# Nanobody variants against an Enterobacterales DUF2622 domain-containing protein

Target sequence: MARSTFTVRVQLHEADWAQYEKLHAKMEESGYARQVTAESGTTYFLPDGEFSIRSSRQEGEIADEVITIANGVKDNACAVVTKSAGRAIRGLRKA

Starting nanobody, numbered sequentially along the chain: EVQLVESGGGVVQPGGSLRLSCVASRITSPIKVMAWYRQTPGNQRDWLATIRLSGSAIYADSVKGRFTVSRDNAKNTVYLQMNSLRPEDTALYYCRDNIEDYWGQGTLVTVSS

Computed backbone of the complex, before any changes:
């Protein structure tokens, strides 16, 4: 019911740049953000394989969708979905 | 204010087929990402499939090869074609706008001999 912010971490084992770019595209097409906007108005990229989403779903529901996307890019992916109480950002690349 | 209405549920024999529809109304633009879920009493909802605006889709392993999702953007409708139905597919089926978090009220599918 209430929307929460989730941080999603996906790891593709032994993957190259092209496979991570494919992961990023497929996740973004499914509503998972690769960027966050600071209060300053500046937008930053999250680290490779990391995403943000606001949703009313539970962690497990998000994880099931995410792992399916990831395994479609490269077998034996893993994912962690965390309901965030807060996040701090340091050192990210500007978008 | 957005409304999602599922239809097409019913009773079928094992091995049978059904086509579910999810119609979106009170919208200003096509729903970008739509998903299908199902739920049995006392259990969490299970994600089944997600379809993007482009028409590309992903499926949970439990339904891959048996279920196909498609969309008709002119009608603001997403479909779930369910083939080779099994008793374990008996559930209340929901569609969902994955971006704005709108849910339909569900349509019941019963697979029994």
């Amino acid at each position: 019911m209430a929307r929460s912010t989730f941080t999603v971490r996906v790891q593709l084992h032994e993957a190259d740049w092209a496979q991570y770019e494919k992961l990023h595209a497929k996740m973004e097409e499914s509503g998972y953000a690769r960027q966050v906007t600071a209060e300053s108005g500046t937008t930053y990229f999250l680290p490779d394989g990391e995403f943000s989403i606001r949703s009313s779903r539970q962690e497990g529901e998000i994880a099931d969708e995410v792992i399916t996307i990831a395994n479609g890019v490269k077998d034996n992916a893993c994912a962690v979905v965390t309901k965030s109480a807060g996040r701090a950002i340091r050192g990210l690349r500007k978008a | 204010e957005v409304q999602l209405v599922e239809s097409g549920g019913g009773v079928v024999q094992p091995g049978g087929s059904l086509r579910l529809s999810c119609v979106a109304s009170r919208i200003t633009s096509p729903i970008k990402v739509m998903a299908w879920y199902r739920q049995t009493p006392g259990n969490q909802r299970d994600w089944l499939a997600t379809i993007r605006l482009s028409g590309s889709a992903i499926y949970a392993d439990s339904v891959k090869g048996r279920f196909t999702v498609s969309r008709d953007n002119a009608k603001n409708t997403v479909y779930l074609q369910m083939n080779s139905l099994r008793p374990e597919d008996t559930a209340l089926y929901y569609c969902r706008d994955n971006i704005e978090d709108y849910w339909g009220q569900g349509t019941l599918v019963t697979v029994s001999s």

All structures and binding outcomes described here were computed by a predictive model rather than measured.

## CDR2 and CDR3 at the target's charged residues

The starting nanobody served as the template. A variant with serine in place of Arg52 (CDR2) and arginine in place of Asp101 (CDR3) was predicted to bind much more weakly. Arg52 had formed a salt bridge with target Glu29 and a hydrogen bond with target Ser30, while Asp101 had paired with target Arg3 and hydrogen-bonded to target Ser56. The variant had no reliable pose, and repulsion between Arg101 and target Arg3 was one possible cause.

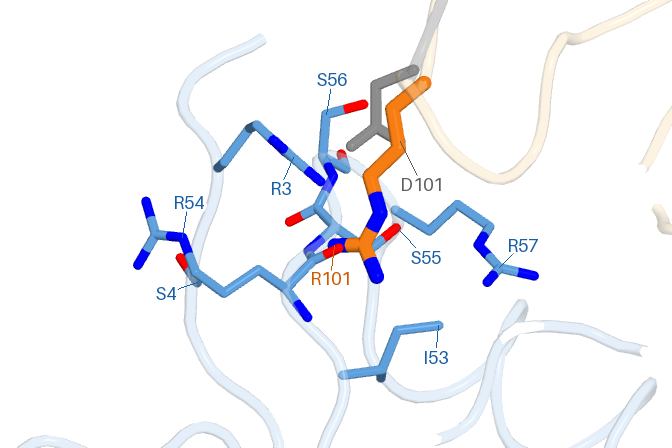
Arginine (orange) in place of Asp101 (gray), overlaid on the template's pose, with target residues including Arg3, Ser55 and Ser56 in blue. In every panel, a dashed line is a polar contact in that particular model; a bond that most other predictions lack is treated as absent in the text.

Isoleucine in place of Thr50, with arginine in place of the nanobody's Ser56, came out far behind in the prediction. Of these CDR2 residues, only Thr50 had made a steady contact, a hydrogen bond to target Glu65 that isoleucine's side chain cannot form. No dependable complex emerged, and either replacement could have been responsible.

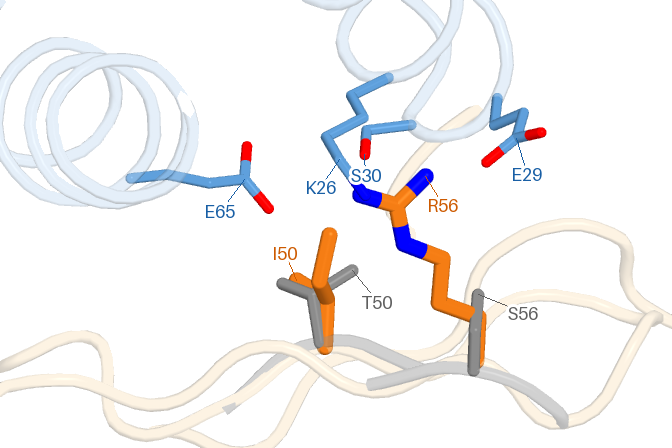
Isoleucine in place of Thr50 and arginine in place of nanobody Ser56, overlaid on the template's pose near target Glu29, Ser30 and Glu65.

Histidine in place of Thr50, on its own, was predicted to be severely damaging. Histidine can donate a hydrogen bond, yet the variant could not be placed with confidence. Its ring may have been too large for the space where threonine's hydroxyl met target Glu65.

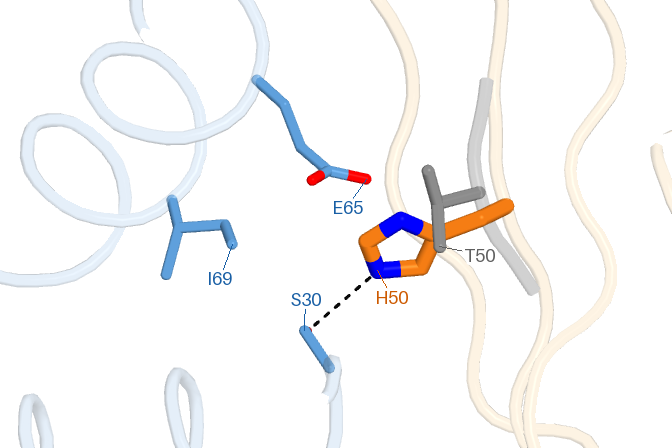
Histidine in place of Thr50, with target Ser30, Glu65 and Ile69.

Alanine in place of the nanobody's Ser56 and aspartate in place of Tyr59 were together expected to hurt greatly. Ser56 had lain outside the steady interface, and Tyr59, also in CDR2, had only grazed target Thr68. These sparse contacts did not explain why the pose became uncertain.

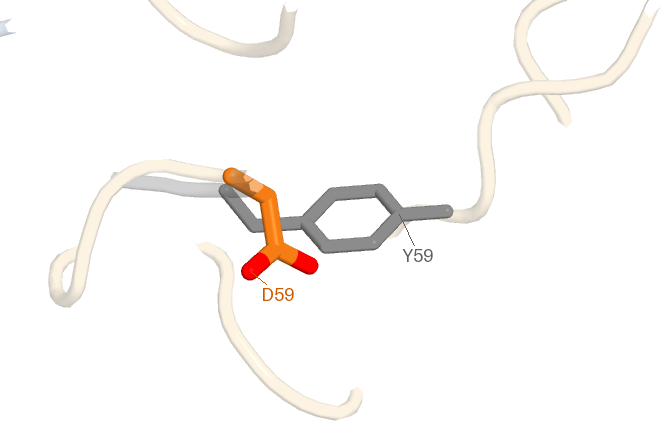
Aspartate in place of Tyr59, overlaid on the template's pose, with no target residue near enough to be drawn.

## CDR3 and neighbouring loops

Lysine in place of Arg96 and arginine in place of Ile99, both in CDR3, were predicted to weaken binding sharply. Arg96 had hydrogen-bonded to target Ser55 and rested against target Arg57 despite their like charges, and Ile99 had made a backbone hydrogen bond with target Arg3. The extra positive charge near two target arginines may have been unfavorable, but no settled pose was available to show this.

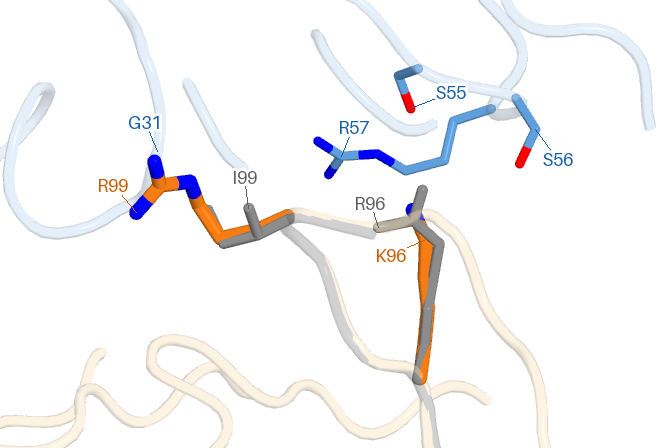
Lysine in place of Arg96 and arginine in place of Ile99, overlaid on the template's pose beside target Gly31, Ser55 and Arg57.

The prediction put a variant with histidine in place of the nanobody's Ser56 and tryptophan in place of Asp101 far behind. Its binding mode was unresolved. Tryptophan removed the charge that had paired with target Arg3 and added bulk at a polar site, a plausible cost, although the histidine could also have contributed.

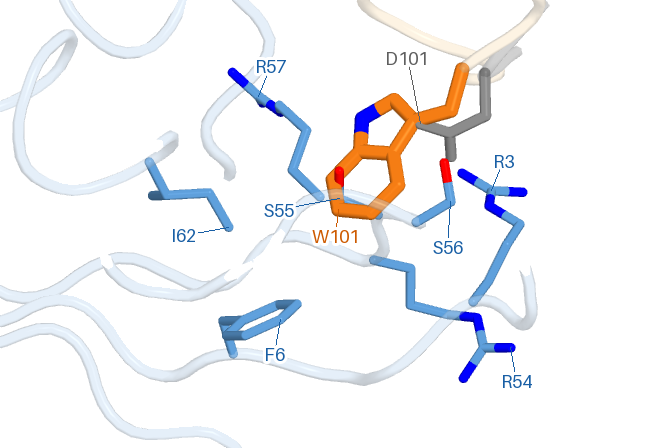
Tryptophan in place of Asp101, overlaid on the template's pose among target Arg3, Ser55, Ser56 and Arg57.

With histidine in place of Tyr59 and tyrosine in place of Asn98, binding was predicted to be much weaker. Asn98, in CDR3, had shared target Glu65 with Thr50 as a hydrogen-bond partner. A large aromatic ring might have disrupted that arrangement, but the pose was unreliable and neither replacement was tested alone.

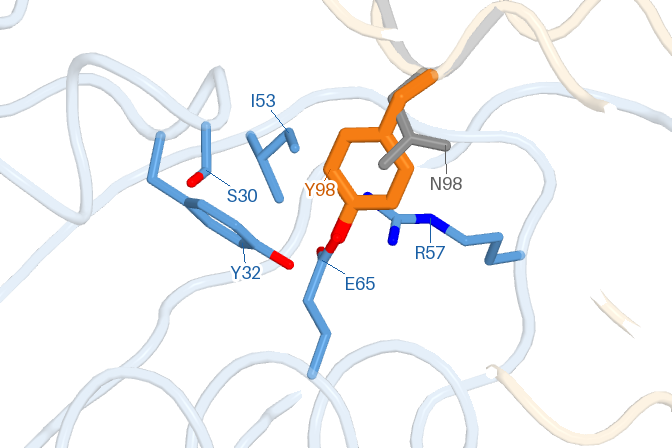
Tyrosine in place of Asn98, overlaid on the template's pose near target Ser30, Tyr32, Arg57 and Glu65.

Asparagine in place of Ile99 was expected to hurt badly. No convincing complex was obtained, even though asparagine could in principle have kept the backbone hydrogen bond to target Arg3. Isoleucine's branched, nonpolar side chain may have helped to shape CDR3.

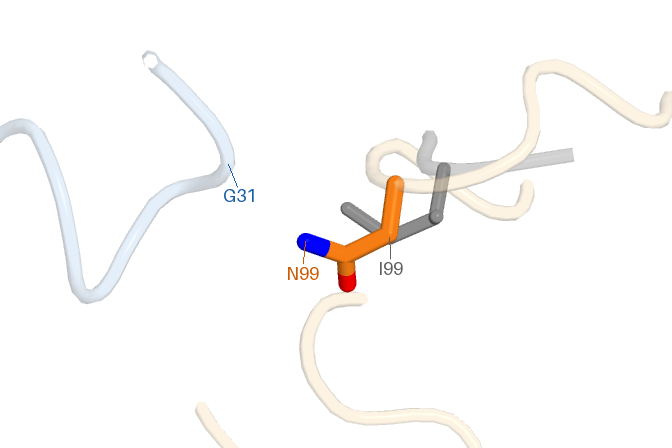
Asparagine in place of Ile99, beside target Gly31.

Lysine in place of Arg52, combined with threonine in place of Asp101, was predicted to be highly damaging. Lysine preserved the positive charge facing target Glu29, whereas threonine could not form the salt bridge with target Arg3. With no trustworthy pose, loss of that bridge remained only a candidate explanation.

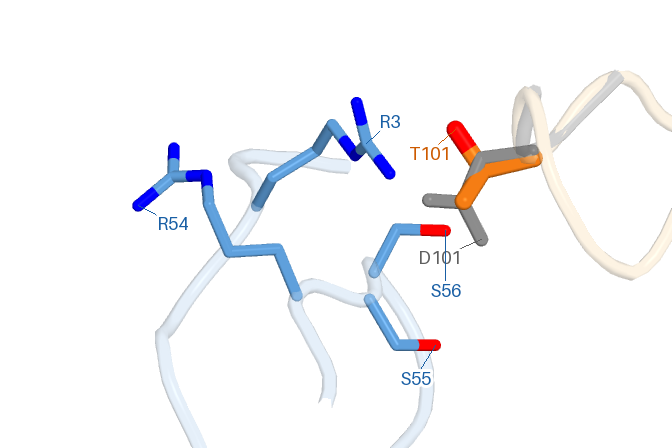
Threonine in place of Asp101, overlaid on the template's pose with target Arg3, Ser55 and Ser56.

A variant carrying glutamine in place of Arg52 and tyrosine in place of Asp101 also fell far behind in the prediction. Both new side chains could form hydrogen bonds, but neither carried the charge that had complemented target Glu29 or Arg3. The model found no clear way to dock it.

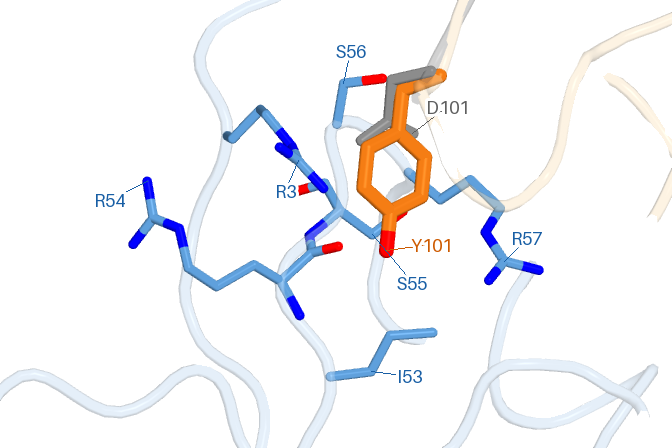
Tyrosine in place of Asp101, overlaid on the template's pose near target Arg3, Ser55, Ser56 and Arg57.

In CDR1, isoleucine in place of Val33 was predicted to weaken binding greatly. Valine had sat against target Ser30, and adding a single carbon left the pose in doubt. Crowding was conceivable, though the contacts did not establish it.

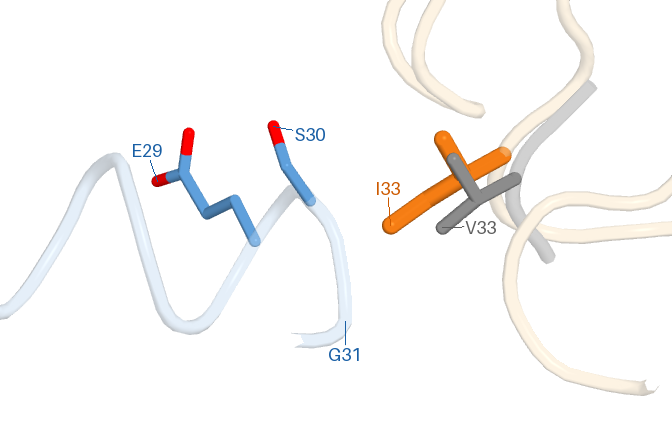
Isoleucine in place of Val33, with target Glu29, Ser30 and Gly31.

## The surfaces around target Glu29 and Arg57

Methionine in place of Arg52, together with glycine in place of Arg96, was predicted to bind much more tightly. Met52 still lay against target Glu29, without the salt bridge or the hydrogen bond to target Ser30, and Gly96 made no steady contact. Nanobody Tyr37 and Asn98 gained packing with target Arg57, as did Ile99 with target Gly31. Removing two long, charged side chains may have let the surfaces settle together, although their separate effects were unknown. This variant became the template.

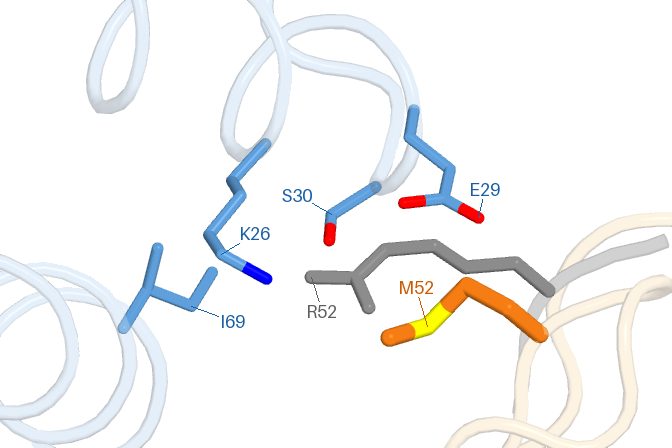
Methionine in place of Arg52, with target Lys26, Glu29, Ser30 and Ile69.

Tyrosine in place of Met52 came out ahead in the prediction. It kept the contact with target Glu29 and both packed against and hydrogen-bonded to target Ser30, which nanobody Val33 no longer touched. A broad ring bearing a hydroxyl appeared to suit this polar helix surface, and Tyr52 was carried forward with Gly96.

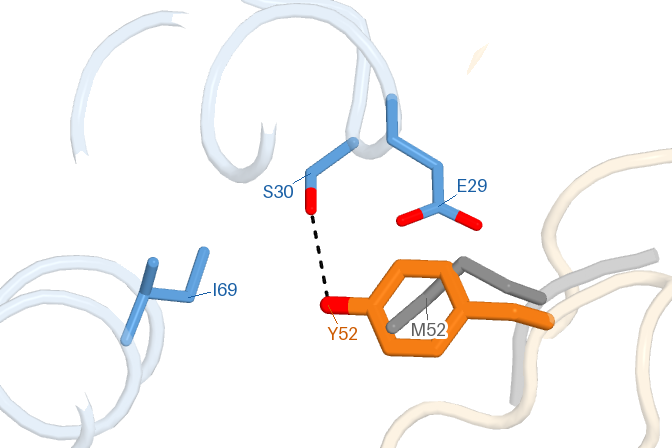
Tyrosine in place of Met52, with target Glu29, Ser30 and Ile69.

Arginine in place of Thr50 and glutamine in place of Tyr52 were jointly predicted to be very damaging, and gave no credible pose. Arginine offered a charge complementary to target Glu65 but, like histidine earlier, may have been too bulky. Glutamine also gave up the ring that had covered target Glu29 and Ser30.

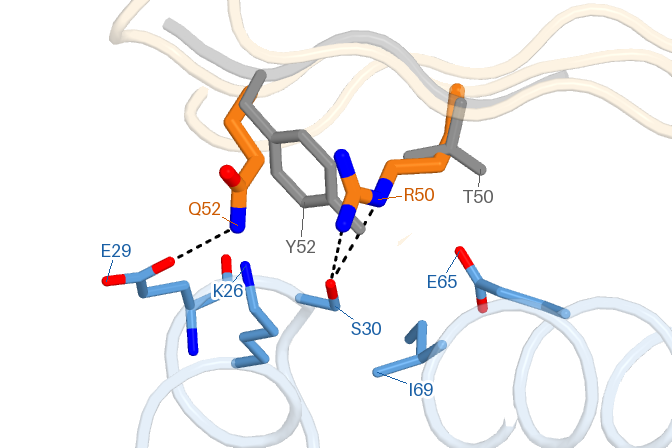
Arginine in place of Thr50 and glutamine in place of Tyr52, with target Lys26, Glu29, Ser30 and Glu65.

Aspartate in place of the nanobody's Ser56, with arginine in place of Gly96, was predicted to strengthen binding. Asp56, like the serine, had no steady partner. Arg96 recovered its hydrogen bond to target Ser55 and its packing against target Arg57, which nanobody Asn98 ceased to contact. Tyr52 now reached target Lys26, Asn98 hydrogen-bonded to the backbone of target Ser30, and Asp101 gained a backbone hydrogen bond with target Arg3. The added contacts seemed to outweigh any repulsion between the arginines, though neither replacement could be credited alone. Both entered the template.

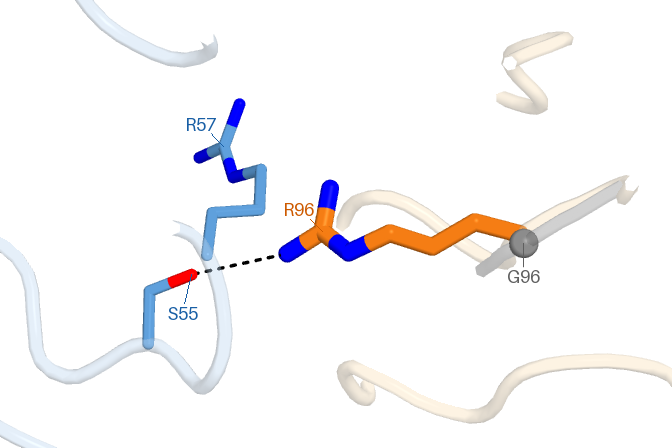
Arginine in place of Gly96, with target Ser55 and Arg57.

Aspartate in place of Arg96 was expected to hurt considerably. Although opposite in charge to target Arg57, it made no steady contact. Nanobody Asp101 lost its backbone hydrogen bond with target Arg3, while Trp47 gained a contact with target Glu61. Glycine had worked here without contacts in an earlier template, so the acid itself may have disturbed CDR3.

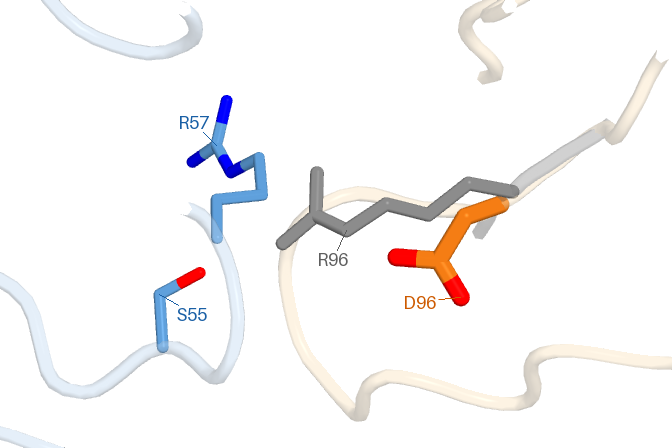
Aspartate in place of Arg96, with target Ser55 and Arg57.

Tryptophan in place of Tyr59 and asparagine in place of Asp101 were predicted to bind far more weakly as a pair, with no well-defined complex. Asparagine kept aspartate's shape but lacked its charge, which suggested a role for the salt bridge with target Arg3. The larger ring at position 59, near target Thr68, could equally have interfered.

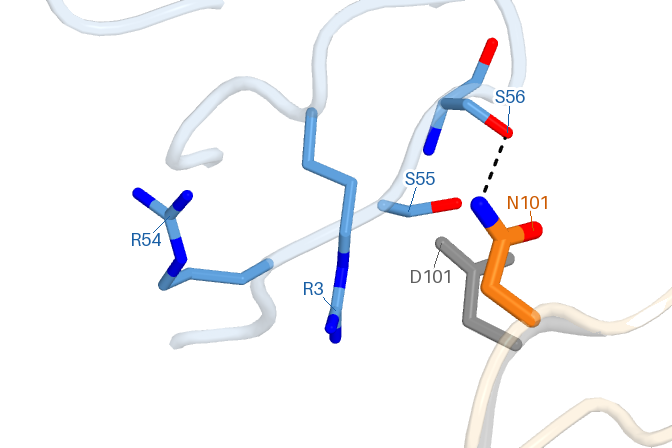
Asparagine in place of Asp101, with target Arg3, Ser55 and Ser56.

## The interface as a whole

The best design differed from the start only by tyrosine in place of Arg52 and aspartate in place of the nanobody's Ser56. It was predicted to bind much more tightly, with a confidently modelled interface.

Its sequence was: EVQLVESGGGVVQPGGSLRLSCVASRITSPIKVMAWYRQTPGNQRDWLATIYLSGDAIYADSVKGRFTVSRDNAKNTVYLQMNSLRPEDTALYYCRDNIEDYWGQGTLVTVSS

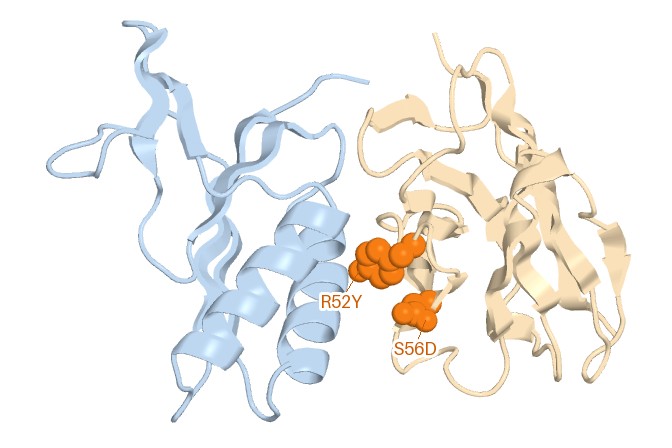
The final complex, with the target in pale blue, the nanobody in pale orange and the side chains that differ from the start as orange spheres.

Along the target's helices, the predictions favored tyrosine at nanobody position 52, covering target Lys26, Glu29 and Ser30; a salt bridge there was unnecessary. They also favored keeping the compact hydrogen-bonding residues Thr50 and Asn98 at target Glu65. Nanobody Trp47 and Ile58 supplied packing around target Asp64, Glu65, Thr68 and Ile69, and Arg45 paired with target Glu61, although these positions were never varied.

At the target's loops, the predictions favored an acid at nanobody position 101, facing target Arg3 and Ser56, though it was only ever replaced alongside another residue. Arg96 bonded to target Ser55 and joined nanobody Tyr37 and Trp103 against target Arg57, but glycine was also workable at position 96. Nanobody Asp56 had no demonstrated role of its own.

The clearest replacements to avoid, each predicted to be damaging on its own, were histidine at nanobody position 50, isoleucine at 33, asparagine at 99 and aspartate at 96. Overall, the predictions favored side-chain fit and hydrogen bonding over simply matching each target charge with its opposite.